# Side-chain replacements in a minibinder against endoribonuclease L-PSP

The target is endoribonuclease L-PSP from *Geoglobus acetivorans*, modelled with this sequence: MKRINSEDVPKAGPYSHAVEAGKLIFLSGQIPPDDVKNAEFEEKVEKTLKNVGKILASAGADFSQVVKVTVYLRDVSKFGRFNEIYRQYFPHEPARSVVEVSALPKDAELMIEVIALKED

The starting design is a minibinder of 89 residues: GRVLRIKVVFAEDRGDEIVLYVKLQVGDEIDPRTFRVPARLFARSSIVAGWLSEEDQEVAVRQVAEQAAAEDARYRGLPVALVRSALAR

In silico complex, binder last:
């Protein structure tokens, strides 16, 4: 089991950004960073996905290696707006769940969690 | 012979610079690295979801190869191969 942390993504607790186990890489859920907390929903989604990309990169992987995405939304009525950005990162269409939740850490509007393959 | 394979896995526009997140690979050895390059070297500024155009990927790989060789003797003198992203079309 290999623990992975990106120096470009904030880490505020007792977790790794990602863990490699066997052929899989499990990423911790990412929420919008503090510098976009007052931005439009779309910018929050974009910055969250960029941080996912940086964590994947620290593991030597890219978005095309993602096989499962779990999306937590405070407001599922924003699902269409979420998708418009999401499709740019995931044209290979990995497995996905999207759920509405009553709360997220730091009162975040969304959290994104991915599982990726270690090798192309 | 041994080949330095370079894949740009993510790119971020920082204004005057592009931050390139890359996978450097020789044989089975993978070395994830980050390089900063002047934005003016790219034919276009359109980074879509962290991906570079095919033209800009070629520019990025040249820059990364030069910087990697300067920083790490393991990469000096090796032939360089660009590994294209799955989104490059």
């Amino acid at each position: 089991m290999k623990r992975i942390n990106s120096e470009d993504v904030p880490k505020a607790g007792p977790y790794s950004h990602a863990v490699e186990a066997g052929k899989l890489i499990f990423l911790s859920g990412q929420i919008p960073p503090d510098d976009v907390k007052n931005a439009e929903f779309e910018e929050k989604v974009e910055k969250t996905l960029k941080n996912v990309g940086k964590i994947l990169a620290s593991a030597g992987a890219d978005f095309s290696q993602v096989v499962k995405v779990t999306v937590y939304l405070r407001d599922v009525s924003k699902f269409g707006r979420f998708n418009e950005i999401y499709r740019q990162y995931f044209p290979h269409e990995p497995a996905r769940s999207v759920v509405e939740v009553s709360a997220l850490p730091k009162d975040a509007e969304l959290m994104i969690e991915v599982i990726a393959l270690k090798e192309d | 012979g041994r080949v330095l394979r370079i894949k740009v896995v993510f790119a971020e526009d920082r204004g005057d610079e592009i931050v390139l997140y890359v996978k450097l690979q020789v044989g089975d050895e993978i070395d994830p690295r980050t390089f900063r390059v002047p934005a003016r070297l790219f034919a276009r500024s359109s980074i879509v979801a962290g991906w570079l155009s095919e033209e800009d990927q070629e520019v990025a790989v040249r820059q990364v190869a030069e910087q990697a060789a300067a920083e790490d003797a393991r990469y000096r003198g090796l032939p360089v191969a660009l590994v294209r992203s799955a989104l490059a079309r």

The site comprises a target helix bearing Lys50, Gly53, Lys54 and Ala57, the following stretch from Gly60 to Gln65, and a patch from Gln88 to His92. The binder's first strand sets Val9 and Phe10 against this surface, while its Lys7 pairs with target Asp62 and Asp120, and its Glu12 with target Lys54. Binder Tyr21 and Lys23 contribute from the second strand, and Ala49, Trp51 and Leu87 from loops.

All structures and effects reported here come from a computed assessment of the interface, not from measurement. Each variant is made from, and compared with, the best design so far, called the parent.

## 1. A86P

The replacement A86P, in a binder loop, gives a predicted gain. Ala86 only grazes target Ser64, whereas proline settles against it. The ring offers more contact surface and restricts the backbone, and either property may help. Pro86 is carried forward.

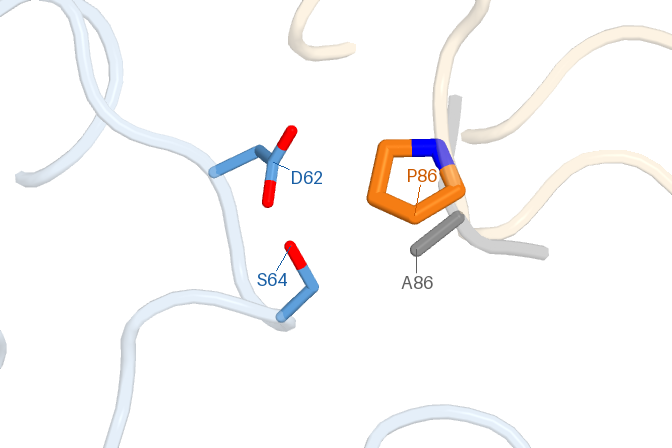
A86P beside target Asp62 and Ser64, with the old side chain in gray, the new one in orange and target residues in blue. Only one of the repeated predictions is pictured each time, with dashes for its possible hydrogen bonds; only those that persist from model to model count as bonds in the text.

## 2. S45G

With S45G, also in a loop, computed binding goes up. Neither residue keeps a contact with the target, although a salt bridge appears elsewhere, between binder Lys23 and target Asp120. Glycine may let the loop adopt a more suitable shape, but the local contacts offer no explanation. This variant becomes the parent.

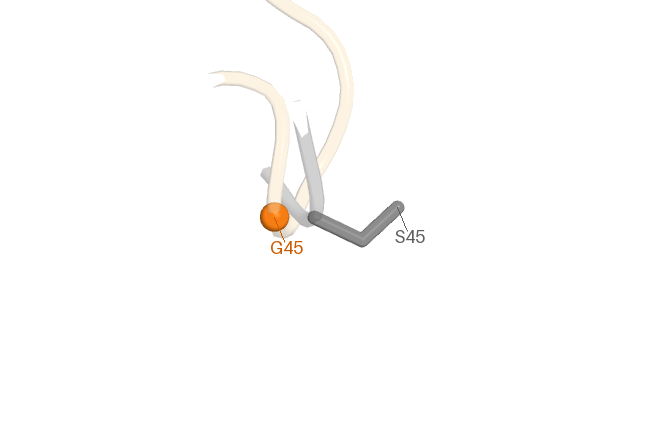
S45G, with no target residue close enough to be drawn.

## 3. R89Y

Placing tyrosine at the binder's C-terminus, R89Y, is disfavored by the calculation. Neither side chain engages the target consistently, so the contacts do not account for the result. Removing a positive charge could matter at longer range, and Arg89 stays.

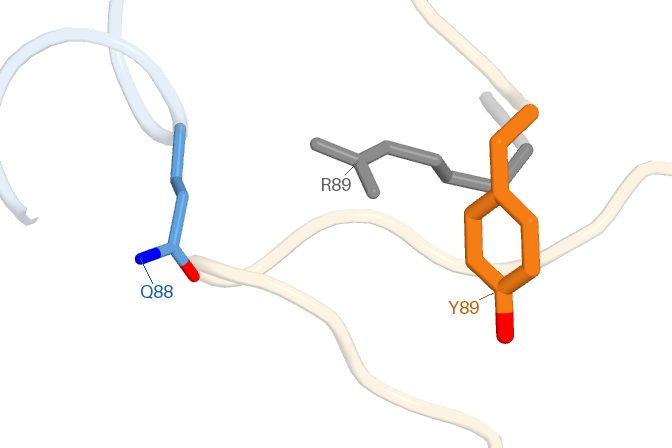
R89Y shown with target Gln88.

## 4. V9L

V9L lengthens a side chain on the first strand and is favored by the calculation. Leucine keeps valine's contacts with target Ala57, Ala61 and Asp62 and also reaches Gly60, while binder Lys7 loses its salt bridge to target Asp120. The small alanine and glycine residues probably leave room that leucine fills more completely. Leu9 joins Gly45 and Pro86 in the parent.

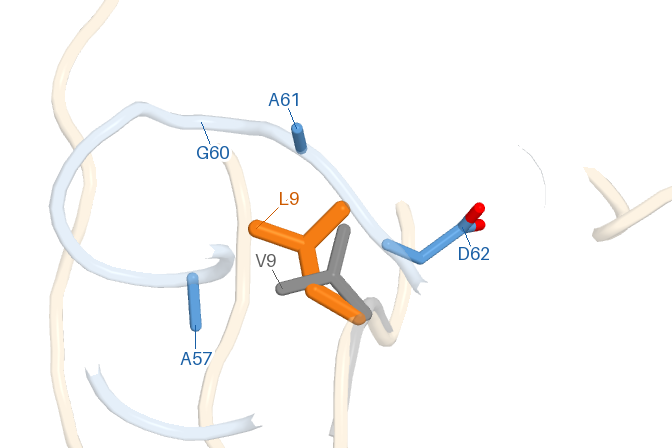
V9L with target Ala57, Gly60, Ala61 and Asp62.

## 5. L9F

An aromatic ring at the same position, L9F, brings a large predicted loss. Where leucine rests against target Ala57 and Gly60 to Asp62, the variant cannot be placed reliably on the target, so its contacts are unknown. The rigid ring may be too bulky for this space. Leu9 is retained.

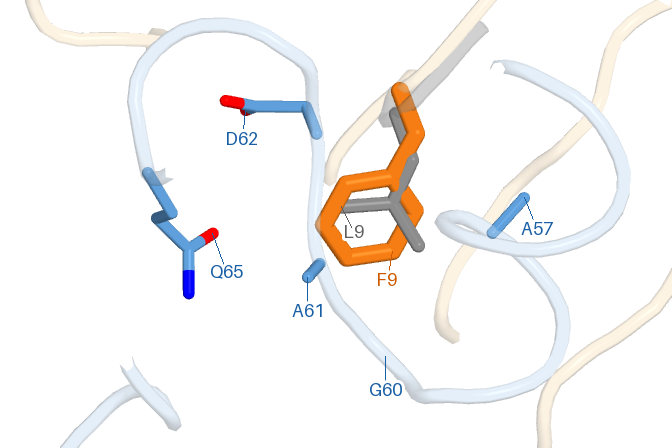
L9F with target Ala57, Gly60, Ala61, Asp62 and Gln65.

## 6. W51F

The loop replacement W51F leaves computed binding about the same. Tryptophan covers target Asp62, Phe63 and Ser64, whereas the smaller phenylalanine meets Phe63 and Tyr89. Elsewhere, binder Lys7 regains target Asp120, binder Ser85 forms a hydrogen bond to Asp62, and binder Leu87 trades target His92 for Phe63. These shifts may offset one another, and the parent keeps Trp51.

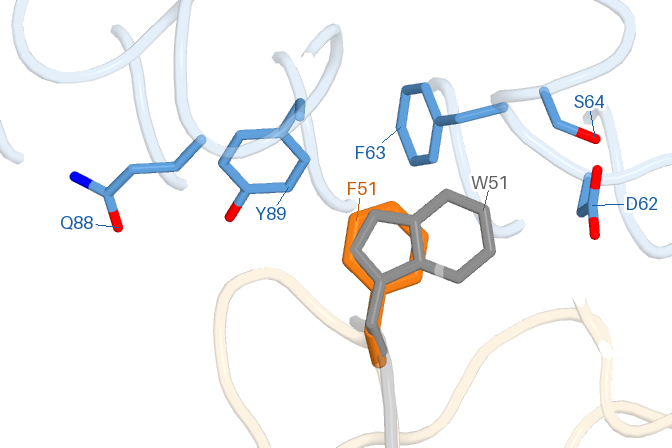
W51F with target Asp62, Phe63, Ser64, Gln88 and Tyr89.

## 7. S46A

S46A removes a hydroxyl from a binder loop and is neutral in the calculation. The position has no lasting target contact in either form. Binder Lys7 pairs with target Asp120 and binder Leu87 reaches target Phe63, without evident net benefit. The replacement is not adopted.

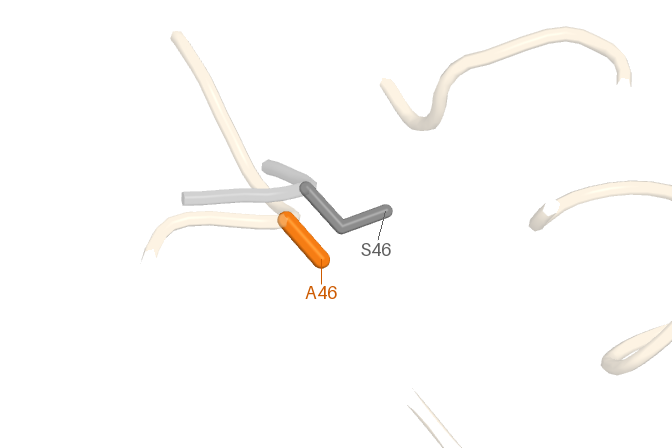
S46A, with no target residue near enough to appear.

## 8. K7I

Computed binding goes down with K7I, on the first strand. Lysine forms a salt bridge with target Asp62, whereas the uncharged isoleucine finds no stable partner. A new hydrogen bond from binder Lys23 to the backbone of target Gly60 apparently does not compensate. This suggests that a positive charge suits the acidic edge of the site, and Lys7 remains.

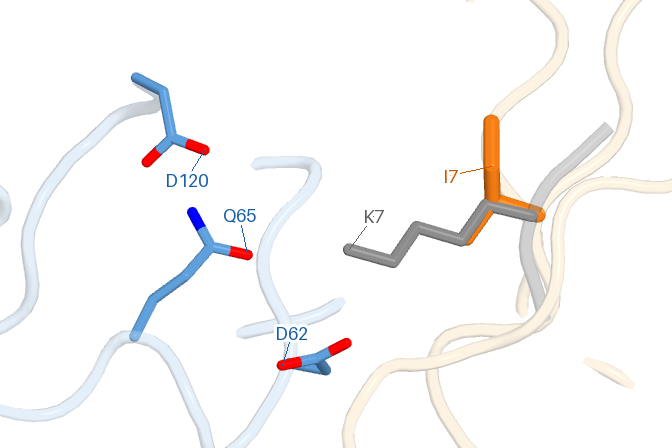
K7I with target Asp62, Gln65 and Asp120.

## 9. F10Y

F10Y adds a hydroxyl to a first-strand ring and produces a predicted loss. Both rings lie against target Lys50, Gly53, Lys54 and Phe63, and binder Lys7 recovers its bridge to Asp120, so no missing contact explains the result. The hydroxyl may be costly to bury among the target's phenyl ring and the hydrocarbon parts of its lysines. Phe10 is kept.

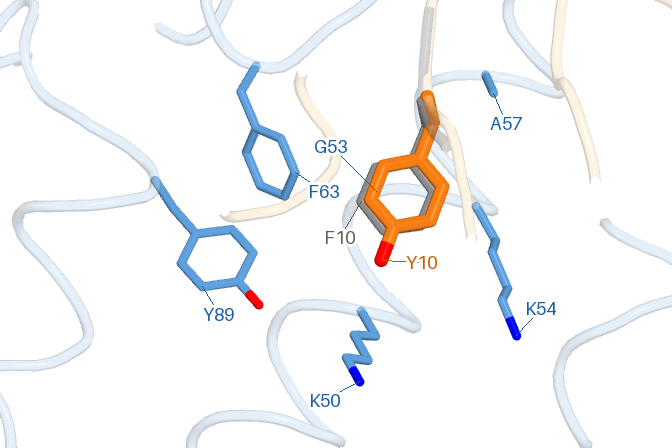
F10Y with target Lys50, Gly53, Lys54, Ala57, Phe63 and Tyr89.

## 10. F10W

Enlarging that ring with F10W is strongly disfavored by the calculation. Tryptophan still touches target Lys50, Gly53 and Phe63, but gives up Lys54 and meets Tyr89 instead. The larger indole seems unable to sit along the helix as the phenyl ring does. The parent is unchanged.

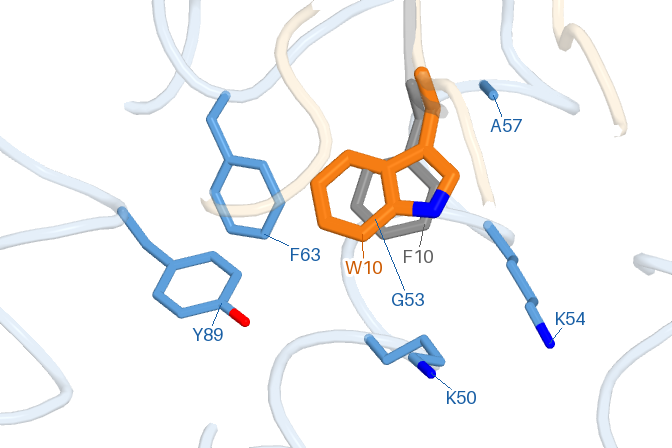
F10W with target Lys50, Gly53, Lys54, Ala57, Phe63 and Tyr89.

## 11. S85M

S85M, in the loop near the binder's C-terminus, results in a predicted loss. Serine brushes target Asp62, while methionine makes no persistent contact. Binder Lys23 also parts from target Gly60, and binder Trp51 from Asp62, so the longer, nonpolar side chain may unsettle the surrounding interface. Ser85 stays.

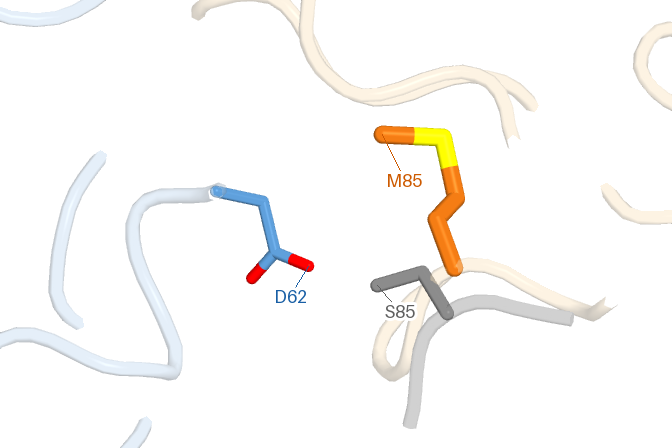
S85M shown with target Asp62.

## 12. L9Y

With L9Y on the first strand, computed binding goes down sharply. Tyrosine preserves leucine's contacts and adds hydrogen bonds to target Glu119 and the backbone of Gly60, while binder Lys23 loses its contact with Gly60. As with phenylalanine, an aromatic ring probably fits poorly here, and the added hydrogen bonds do not rescue it. The parent retains Leu9.

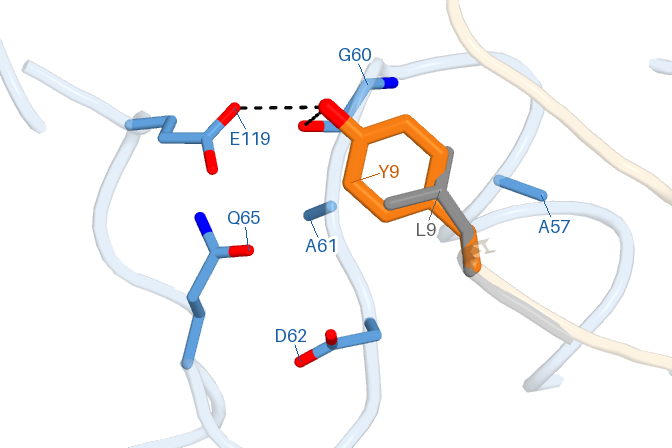
L9Y with target Ala57, Gly60, Ala61, Asp62, Gln65 and Glu119.

## 13. L87R

L87R introduces a charge into a binder loop with no appreciable change in predicted binding. Leucine lies against target Ser64, Pro91 and His92, of which arginine keeps only Pro91. Binder Lys7 again pairs with target Asp120. Either the changes balance or the lost contacts contribute little, and Leu87 is left in place.

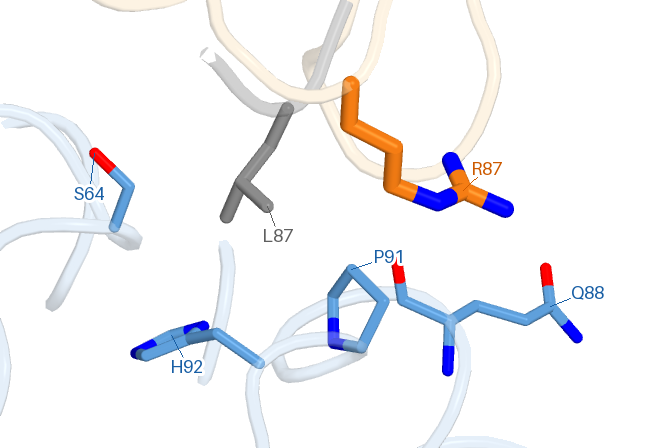
L87R with target Ser64, Gln88, Pro91 and His92.

## 14. L9I

Exchanging the first-strand leucine for its isomer, L9I, causes a large predicted loss. Isoleucine meets target Ala57, Gly60 and Asp62 but misses Ala61, and the neighbouring binder Phe10 loses target Gly53. Since size is conserved, shape is the likely cause. Isoleucine branches next to the backbone, as does valine, which the calculation also places below leucine. The variant is set aside.

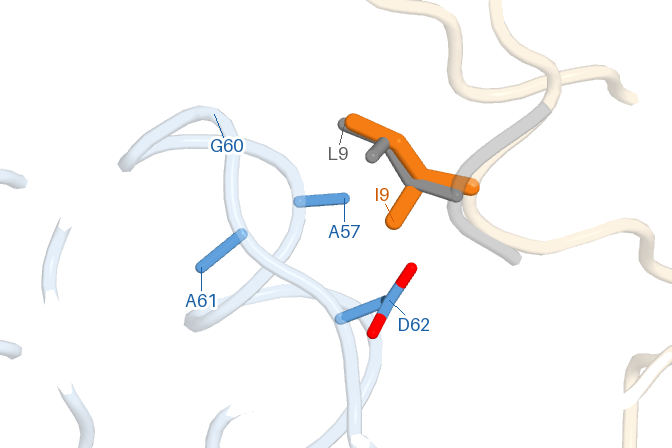
L9I with target Ala57, Gly60, Ala61 and Asp62.

## 15. E54A

E54A, in the binder's first helix, is neither favored nor disfavored by the calculation. Neither glutamate nor alanine holds a contact with the target. The bridge from binder Lys7 to target Asp120 returns, again without a predicted gain, which suggests that it carries little weight. Glu54 remains in the parent.

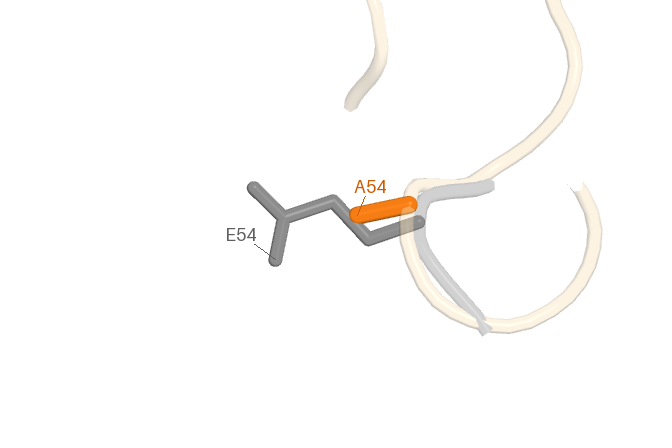
E54A, with no target residue within drawing distance.

## 16. K23L

On the second strand, K23L leads to a predicted loss. Lysine lies against target Gly60, which leucine only skims. The long, flexible lysine chain may reach this loop more easily than a shorter, branched one, although its charge could also matter near target Asp120. Lys23 is retained.

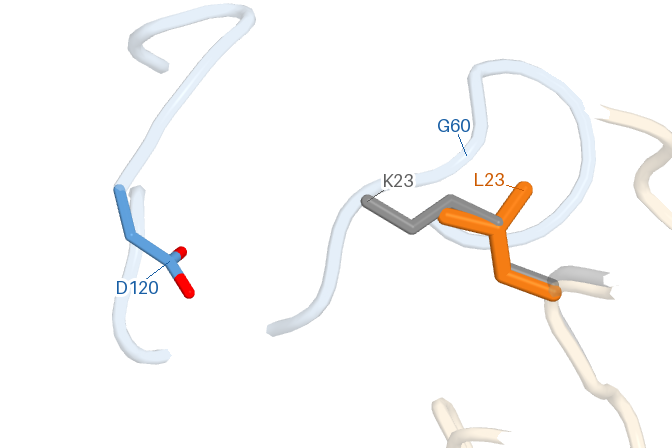
K23L with target Gly60 and Asp120.

## 17. L9R

L9R puts a positive charge on the first strand, and the calculation strongly disfavors it. Arginine keeps leucine's packing with target Ala57, Ala61 and Asp62, forms hydrogen bonds to Gln65 and the Gly60 backbone, and makes salt bridges with Asp62 and Asp120. However, binder Lys7, Trp51 and Leu87 lose target Asp62, Phe63 and His92, respectively. Arginine appears to compete with Lys7 and disturb the wider fit, and Leu9 stays.

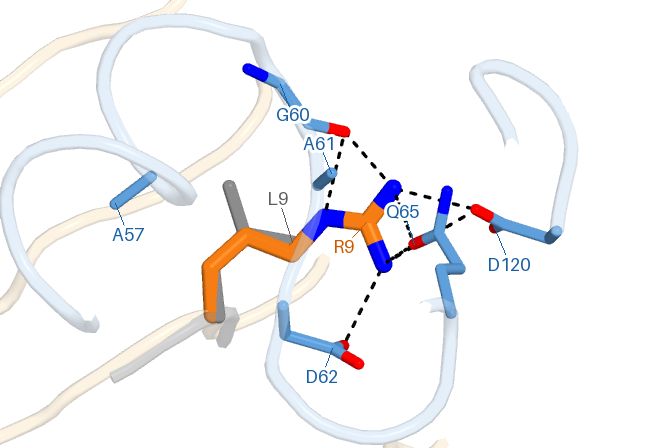
L9R with target Ala57, Gly60, Ala61, Asp62, Gln65 and Asp120.

## The resulting design and the preferences of the site

The best design combines V9L, S45G and A86P. It shows a large predicted gain over the start, and its interface is modelled with confidence.

Its sequence is: GRVLRIKVLFAEDRGDEIVLYVKLQVGDEIDPRTFRVPARLFARGSIVAGWLSEEDQEVAVRQVAEQAAAEDARYRGLPVALVRSPLAR

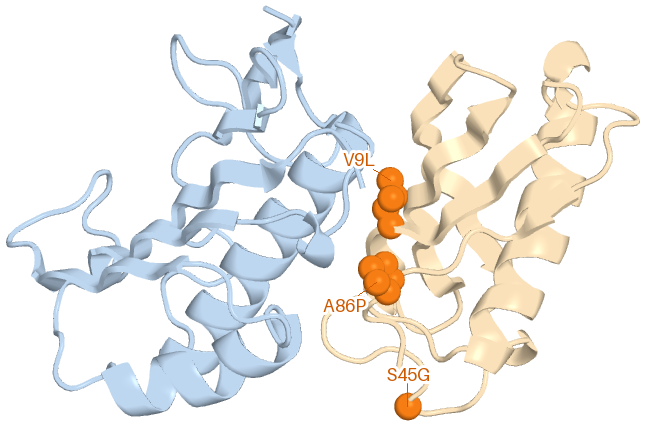
The whole final complex, with the target in pale blue, the binder in pale orange and the side chains that differ from the start as orange spheres.

The predictions favor closely fitted nonpolar side chains at binder positions 9 and 10. Leucine at position 9 best suits the surface formed by target Ala57 and Gly60 to Asp62, while phenylalanine at position 10 suits the space between the target helix and Phe63. Beside them, the calculation prefers binder Lys7, paired with target Asp62, and binder Lys23, against target Gly60, to the branched nonpolar residues tried. Binder Glu12, Tyr21 and Ala49 also contact the target, but their importance is untested.

In the binder's loops, the predictions favor Pro86 against target Ser64, along with Gly45, Ser85 and Arg89, whose effects may be indirect. Position 51 tolerates a smaller aromatic ring and position 87 an arginine. The choices to avoid are above all aromatic, positively charged or β-branched residues at position 9, and a hydroxylated or larger ring at position 10. At these central positions, predicted binding appears to depend more on matching the target's shape than on adding hydrogen bonds or salt bridges.